The target is a VWFA domain-containing protein from Cyanophyceae.

Target sequence: MSDRLKSYDIAILLDRSGSMVIEDCPNSKSRWDYARENVEAVAARANKLDSDGITVVVFGSQVKVYENTTPAKIQDIYDQVEPIGNTATDAALQAILTPEWFQGRRVGTAKPMIIIVFTDGKPNDQDALEKVIVNAANSIEKDEDLGISFVQVGYDKGASDFLAHLDDELIGKAKFDIVDTKSMEELEEIGVIGLLNAALDD

Starting nanobody (numbered sequentially, not by an antibody scheme): EVKLVESGGGLVQPGGSLRLSCAASGSILRFNFMGWYRQTPGKQRDLVADIERNGNTIYGDSVKGRFTISRDNTKNTVYLQMNSLKPEDTAVYYCYGFGAGSKEYWGQGTQVTVSS

The two are predicted to dock like this:
């Protein structure tokens, strides 16, 4: 099972919105620091699988893509980035779900992808995010081409309600069920390897 | 700073067993994962086994079915049960932990020698 992960590109979408400073995560960590711990663990696992590192997309009001991110580079990102701004989750996904990637999947030149989204709030534009996800699900050829796991950090009910709504709406609109959601409690139970495997097998 | 101290290494005949222990000077719950690497002279350290905070395990291909990793959070200790030992298992075995800030923790190593 872990050997299949070597054939996938792994991307993390990291919410940098202002509310990420809230310290309501396990061990009194901020949402930002809680996400960091998990991002570091994913990057460390990816390095041991001989991948070139992972893609990290930091998103708030603007989107910044960090390619080939190793555990050491996570430190640099956290030194340079502070939680501020809005939540442009749709733009973050569009930054890596490119026409070039979809074409590469069709012809076999791009690897399938696992995307893990760490977010504490509703996106700025919920309809735009749903459209991006539905379009992606309808543009891939096989379920295993793409998996997107949303991990909600914190306990914002609006975010919880949106993620539940997102799951429900995709059932009737998309060729494939590519979205999974996890609470912090679920992530603690299954661990980072469990999170990656769940995204891989959904 | 948390320290990792290995014990249980030694000389054993082929087919024998050893149990390695790695005692931490603090809570092992601070590590996302802990485990064991081994190194023979002139080679890189190879993954033997690791175990996540939640109990999930990974094993190197050459030890699957023969070695078992476990953890005891109350004793802050990780164990490696090594059964059906072969001469090629001869190496220095290092305890390893990975934690916040991408910090890596290594023990000083314990020698395991499998020889007639």
């Amino acid at each position: 099972m872990s050997d299949r992960l070597k054939s996938y590109d792994i991307a993390i979408l990291l919410d940098r919105s202002g509310s990420m400073v809230i310290e309501d995560c396990p061990n009194s960590k901020s949402r930002w620091d809680y996400a960091r711990e998990n991002v570091e663990a994913v990057a460390a696992r990816a390095n041991k699988l001989d991948s070139d590192g992972i893609t990290v997309v930091v998103f708030g009001s603007q989107v910044k893509v960090y390619e080939n991110t190793t555990p050491a580079k996570i430190q640099d990102i956290y030194d340079q980035v502070e939680p501020i701004g809005n939540t442009a989750t749709d733009a973050a996904l569009q930054a890596i779900l490119t026409p070039e990637w979809f074409q590469g999947r069709r012809v076999g030149t791009a690897k399938p992808m696992i995307i893990i989204v760490f977010t504490d709030g509703k996106p700025n534009d919920q309809d735009a995010l749903e459209k991006v996800i539905v379009n992606a699900a309808n543009s891939i050829e096989k379920d295993e081409d793409l998996g997107i796991s949303f991990v909600q950090v914190g306990y914002d009910k609006g975010a919880s309600d949106f993620l539940a709504h997102l799951d429900d709406e995709l059932i009737g609109k998309a060729k494939f069920d590519i979205v999974d959601t996890k609470s912090m409690e679920e992530l603690e139970e299954i661990g980072v390897i469990g999170l990656l495997n769940a995204a891989l097998d959904d | 700073e948390v320290k990792l101290v290995e014990s249980g290494g030694g000389l054993v005949q082929p087919g024998g067993s050893l149990r390695l222990s790695c005692a931490a000077s603090g809570s092992i719950l601070r590590f996302n994962f802990m485990g064991w690497y081994r190194q023979t002279p002139g080679k890189q350290r190879d993954l033997v086994a690791d175990i996540e905070r939640n109990g999930n395990t990974i094993y190197g291909d050459s030890v699957k079915g023969r070695f078992t990793i476990s953890r005891d959070n109350t004793k802050n200790t990780v164990y490696l049960q090594m059964n059906s030992l072969k001469p090629e298992d001869t190496a220095v075995y290092y305890c390893y932990g990975f934690g916040a800030g991408s910090k890596e923790y290594w023990g000083q190593g314990t020698q395991v020698t499998v020889s007639s």

All structures and effects on binding described here were inferred by computation, not observed in experiments.

## Round 1: F33Y + F98M

In the starting design, the first reference, F33 in CDR1 lay against target helix residues A44, R45 and K48, and F98 in CDR3 rested on the target's E40 and A44. Predicted binding was much weaker with the two edits, and no reliable complex emerged. Adding a hydroxyl to one ring and swapping the other for a flexible chain may have spoiled the fit against this helix.

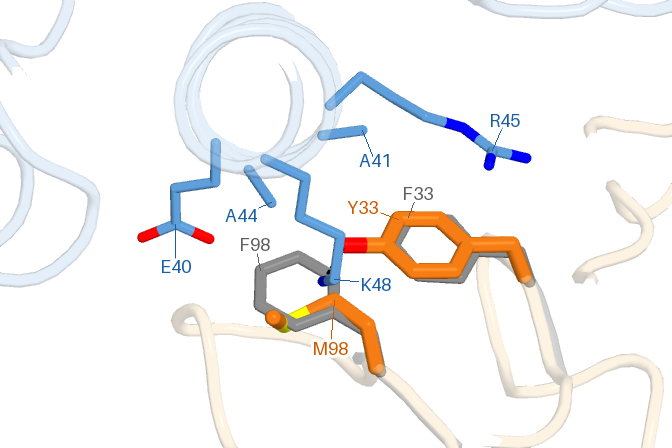
F33Y + F98M near target E40, A41, A44, R45 and K48, with old side chains gray, new ones orange and target residues blue. Here and below, any dashes link polar atoms that lie close in one sampled model; the text counts only contacts that most of the models share.

## Round 2: F33D + G101H

These edits replaced the same F33 ring and CDR3's G101, whose backbone hydrogen-bonded to target E40. The pair was expected to hurt badly, and the binding mode became uncertain. Aspartate might seem a match for the target's R45 and K48, but it gives up the ring's broad nonpolar surface. Histidine could also have strained a loop built around glycine.

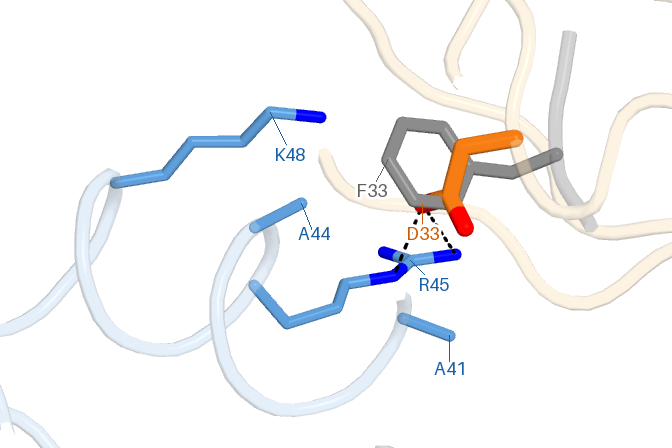
F33D beside target A41, A44, R45 and K48.

## Round 3: N32F + S102A

N32 in CDR1 touched target A41, while S102 in CDR3 sat against target P71 and hydrogen-bonded to its backbone and to E40. Predicted binding improved, making this the reference.

F32 covered both E37 and A41 of the target. A102 lost the bond to P71 but kept its backbone bond to E40 and nestled against both. The binder's F98 also reached target A41, while its R53 lost a salt bridge to target E37. Extra nonpolar contact probably outweighed the polar losses, though neither edit was tested alone.

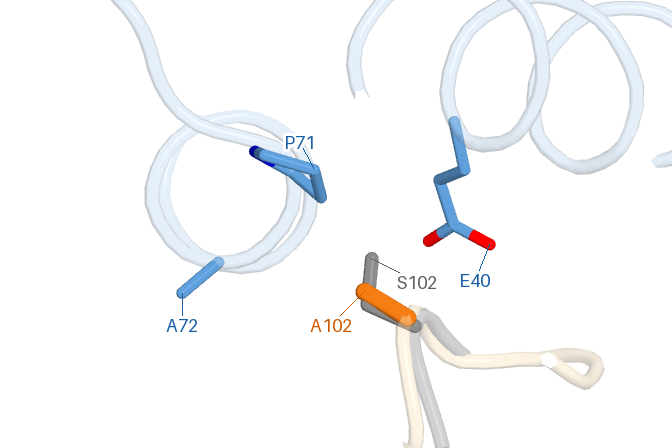
S102A beside target E40, P71 and A72.

## Round 4: D50A + A102S

D50 in CDR2 formed a salt bridge with target R45, and A102 contacted target E40 and P71. The variant was predicted to bind far more weakly and had no dependable placement on the target. Serine at 102 had been tolerated in the starting design, so suspicion falls on D50A, which removed a counter-charge for the arginine.

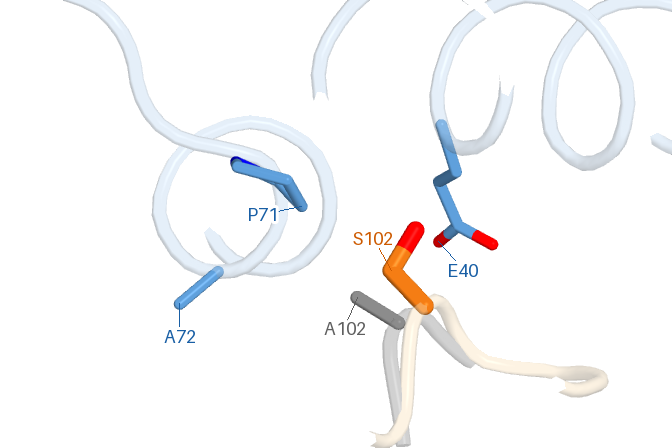
A102S near target E40, P71 and A72, with the variant laid onto the reference's pose.

## Round 5: N54D + F98D

N54 in CDR2 hydrogen-bonded to the backbone of target E189 and I190, and F98 spanned target E40, A41, A44 and P71. Predicted binding was reduced.

D54 bonded to the backbone of target G191 instead, and D98 only grazed target A44 and K48. Both edits brought negative charge toward acidic parts of the target, and the short aspartate at 98 left the alanines poorly covered. Either effect could account for the decline.

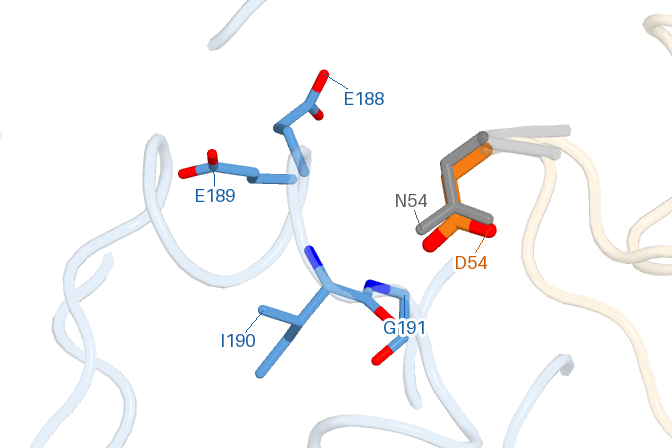
N54D beside target E188, E189, I190 and G191.

## Round 6: N54G + F98Y

The same two residues were edited again, N54 at the target's E189 and I190 backbone and F98 over the patch around A41 and A44. This design was predicted to bind more tightly and became the reference.

Y98 kept a ring on the alanines. G54 hardly met the target, but its CDR2 neighbors rearranged. E52 gained a hydrogen bond to the backbone of target G194, R53 paired with target E188, and N56 traded the target's I190 backbone for N197. Glycine may have let the loop settle better, although the tyrosine could share the credit.

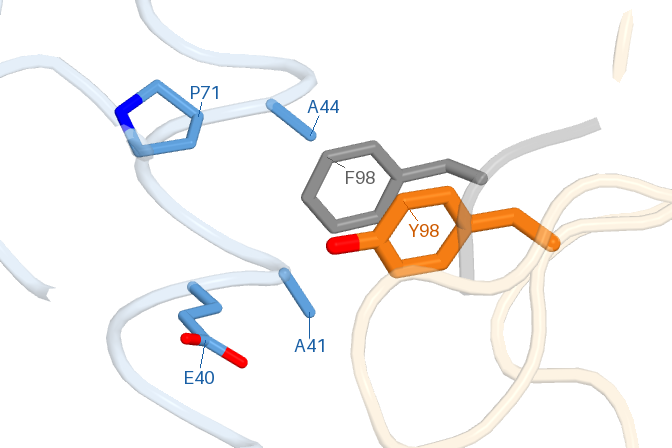
F98Y beside target E40, A41, A44 and P71.

## Round 7: I58L

I58 in CDR2 leaned on target R45. Changing it to leucine was expected to help, and the edit was carried forward. L58 kept R45 and also reached target L49. Leucine branches one carbon farther from the backbone than isoleucine, which probably put its methyl groups within reach of that hydrophobic neighbor.

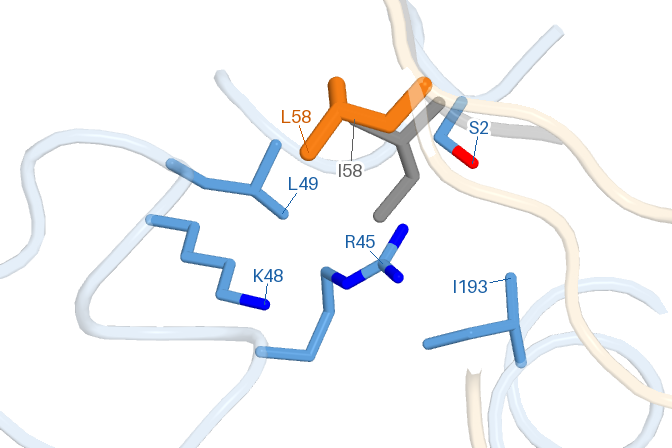
I58L among target S2, R45, K48, L49 and I193.

## Round 8: D50E + E52L

D50 now formed salt bridges with target R45 and K48. E52, also in CDR2, lay along target G191 to I193 and hydrogen-bonded to the backbone of V192, I193 and G194. Predicted binding was greatly reduced, with no trustworthy pose.

A carboxylate suits the exposed backbone NH groups at the start of a helix, and leucine cannot accept their hydrogen bonds. Glutamate at 50 kept the charge but may have been too long.

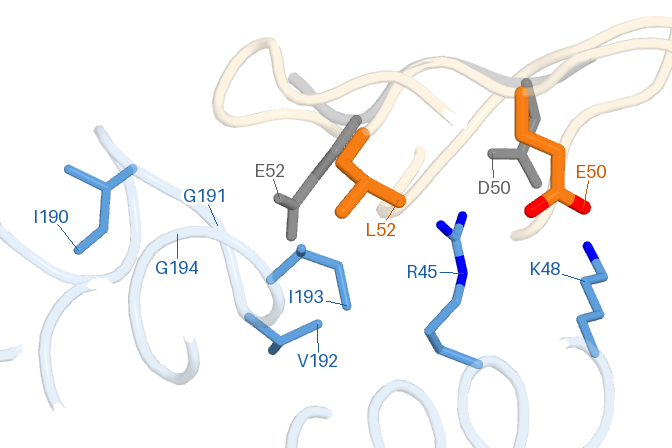
D50E + E52L near target R45, K48 and I190 to G194, with the variant laid onto the reference's pose.

## Round 9: F32Q + L58E

F32 by now touched target E37, N38, A41 and V192, and L58 rested on target R45 and L49. Together the edits were expected to hurt severely.

Q32 retained only A41. E58 hydrogen-bonded to the backbone of target M1 rather than pairing with R45. New bonds at the target's N-terminus apparently could not make up for the lost hydrophobic packing.

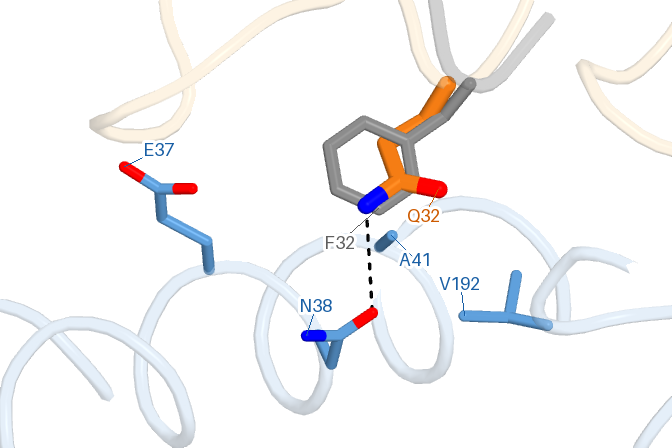
F32Q beside target E37, N38, A41 and V192.

## Round 10: F32Y + G101S

F32 reached from the target's E37, N38 and A41 across to V192, while G101 only brushed target E37 and E40. The resulting design was predicted to bind much more weakly.

Y32 hydrogen-bonded to E37 and stayed on A41 but lost N38 and V192, and S101 added little. The binder's F33 also left target I193, and its A100 left target E37. The hydroxyl may have drawn the ring out of position, or serine may have reshaped CDR3.

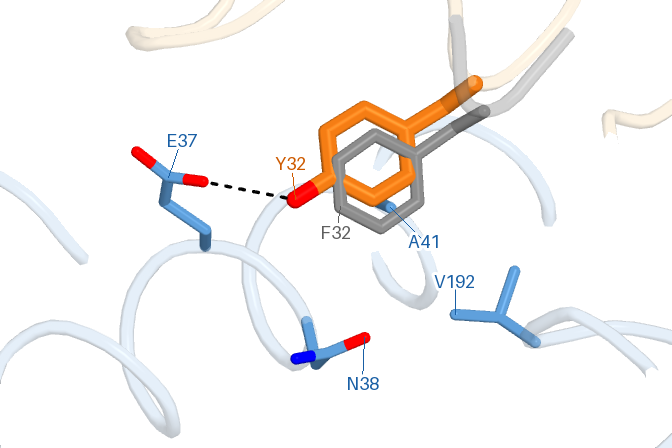
F32Y beside target E37, N38, A41 and V192.

## Round 11: Y96F

Y96 in CDR3 made only glancing contact with target K48. Predicted binding was weaker with phenylalanine there. F96 had no persistent target contact, and the binder's F33 lost target I193. The hydroxyl may have offered the lysine a polar neighbor or helped position nearby side chains, but such faint contacts do not settle it.

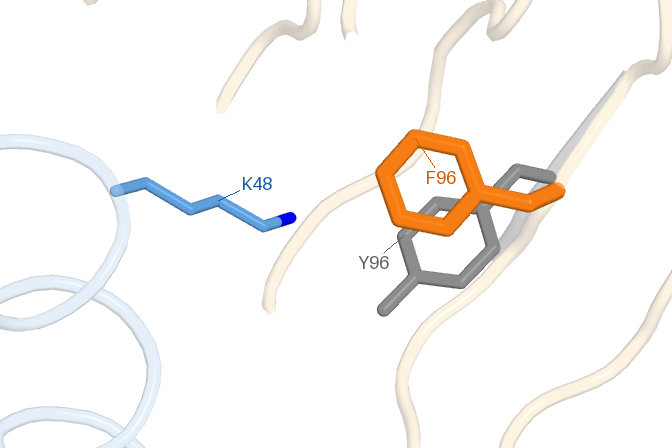
Y96F near target K48.

## Round 12: A100K

A100 in CDR3 sat against target E37. Lysine here was expected to hurt considerably.

K100 still touched E37 but formed no salt bridge with it. The binder's E52 gained one with target R45, yet F33 lost target A41 and I193, and N56 lost its bond to target N197. The long side chain seems to have shifted the interface, so a nearby opposite charge was no guarantee of a useful pair.

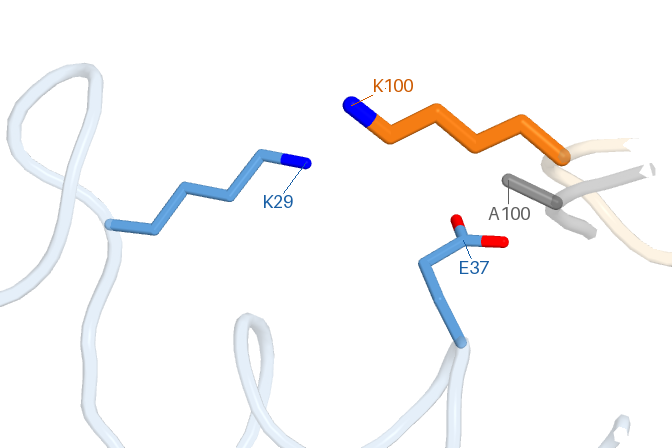
A100K near target K29 and E37.

## Round 13: E52Y + Y98M

E52 held the backbone of target V192 to G194, while Y98 covered target A41 and A44 and hydrogen-bonded to the backbone of E40. Predicted binding was far weaker, and the complex could not be modelled with confidence. Tyrosine is probably too bulky to stand in for the carboxylate, and methionine again removed the ring at 98.

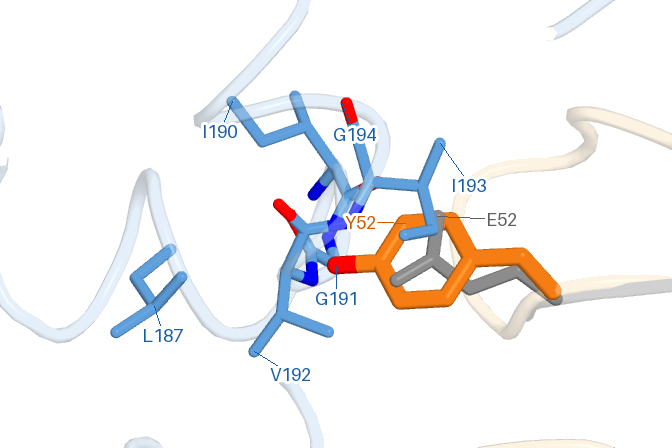
E52Y near target L187 and I190 to G194, with the variant laid onto the reference's pose.

## Round 14: D50Y + L58Y

D50 paired with target R45 and K48, and L58 lay next to it on target R45 and L49. With tyrosine at both, predicted binding was sharply reduced and no convincing arrangement was found. Aromatic rings can stack on arginine, but these removed a counter-charge and may have crowded the site.

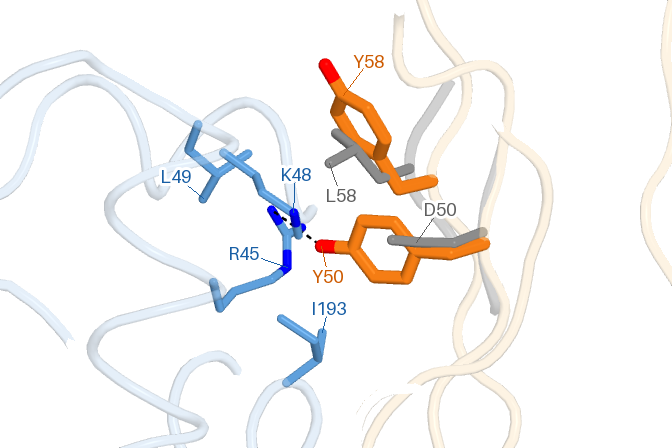
D50Y + L58Y near target R45, K48, L49 and I193.

## Round 15: F32E + E52V

F32 spanned target E37, N38, A41 and V192, and E52 bonded to the target backbone from V192 to G194. This combination was predicted to bind more weakly.

E32 touched only A41 and brought negative charge near the target's E37. V52 contacted I193 without any hydrogen bonds, and the binder's R53 lost its salt bridge to target E188. A pose survived, perhaps because valine is small, but the lost bonds and ring contacts plausibly explain the drop.

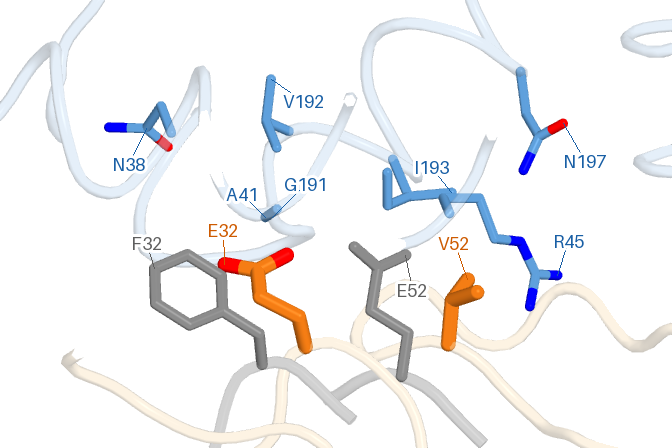
F32E + E52V among target N38, A41, R45, G191 to I193 and N197.

## Round 16: M34I + Y98F

M34 in CDR1 had no lasting contact with the target, and Y98 lay on target A41 and A44 with a hydrogen bond to the E40 backbone. Predicted binding was stronger, and both edits were kept.

F98 gave up that bond and lay against E40, A41 and A44, while the binder's A102 regained its backbone bond to E40. I34 remained out of contact, so any contribution was presumably indirect, through the nanobody's own packing.

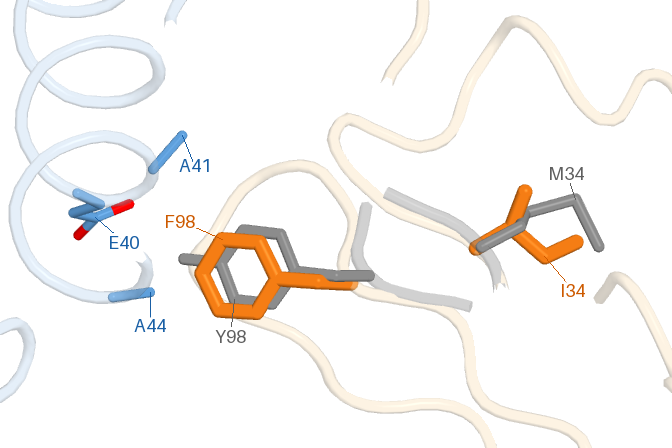
M34I + Y98F, shown with target E40, A41 and A44.

## The best design and what the target favors

The round 16 design was the best overall, with a confidently modelled interface and much stronger predicted binding than the start. It carried N32F + M34I + N54G + I58L + S102A, with position 98 back at phenylalanine.

Final sequence: EVKLVESGGGLVQPGGSLRLSCAASGSILRFFFIGWYRQTPGKQRDLVADIERGGNTLYGDSVKGRFTISRDNTKNTVYLQMNSLKPEDTAVYYCYGFGAGAKEYWGQGTQVTVSS

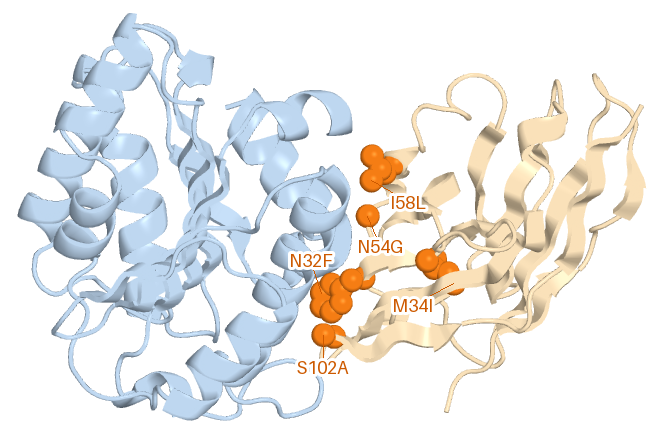
The whole final complex, with the target pale blue, the binder pale orange and side chains that differ from the start as orange spheres.

The predictions favored aromatic rings over the target's helix face around A41 and A44: phenylalanine at binder positions 32 and 33, which also reached target V192 and I193, and phenylalanine or tyrosine at 98. They favored leucine at 58 against target R45 and L49, and tyrosine at 96 near target K48.

The preferred polar anchors were the binder's D50, paired with target R45, and E52, bonded to the target backbone from V192 to G194. The best design combined these with glycine at 54, R53 on target E188 and N56 on target N197. Small residues at binder positions 100 to 102 suited the surface by target E37 and E40.

The predictions argued against replacing D50 or E52, putting polar groups at 32 or 33, removing the ring at 98, or placing lysine at 100. Only I58L, Y96F and A100K were tested singly, so the other preferences rest on paired edits and are less certain.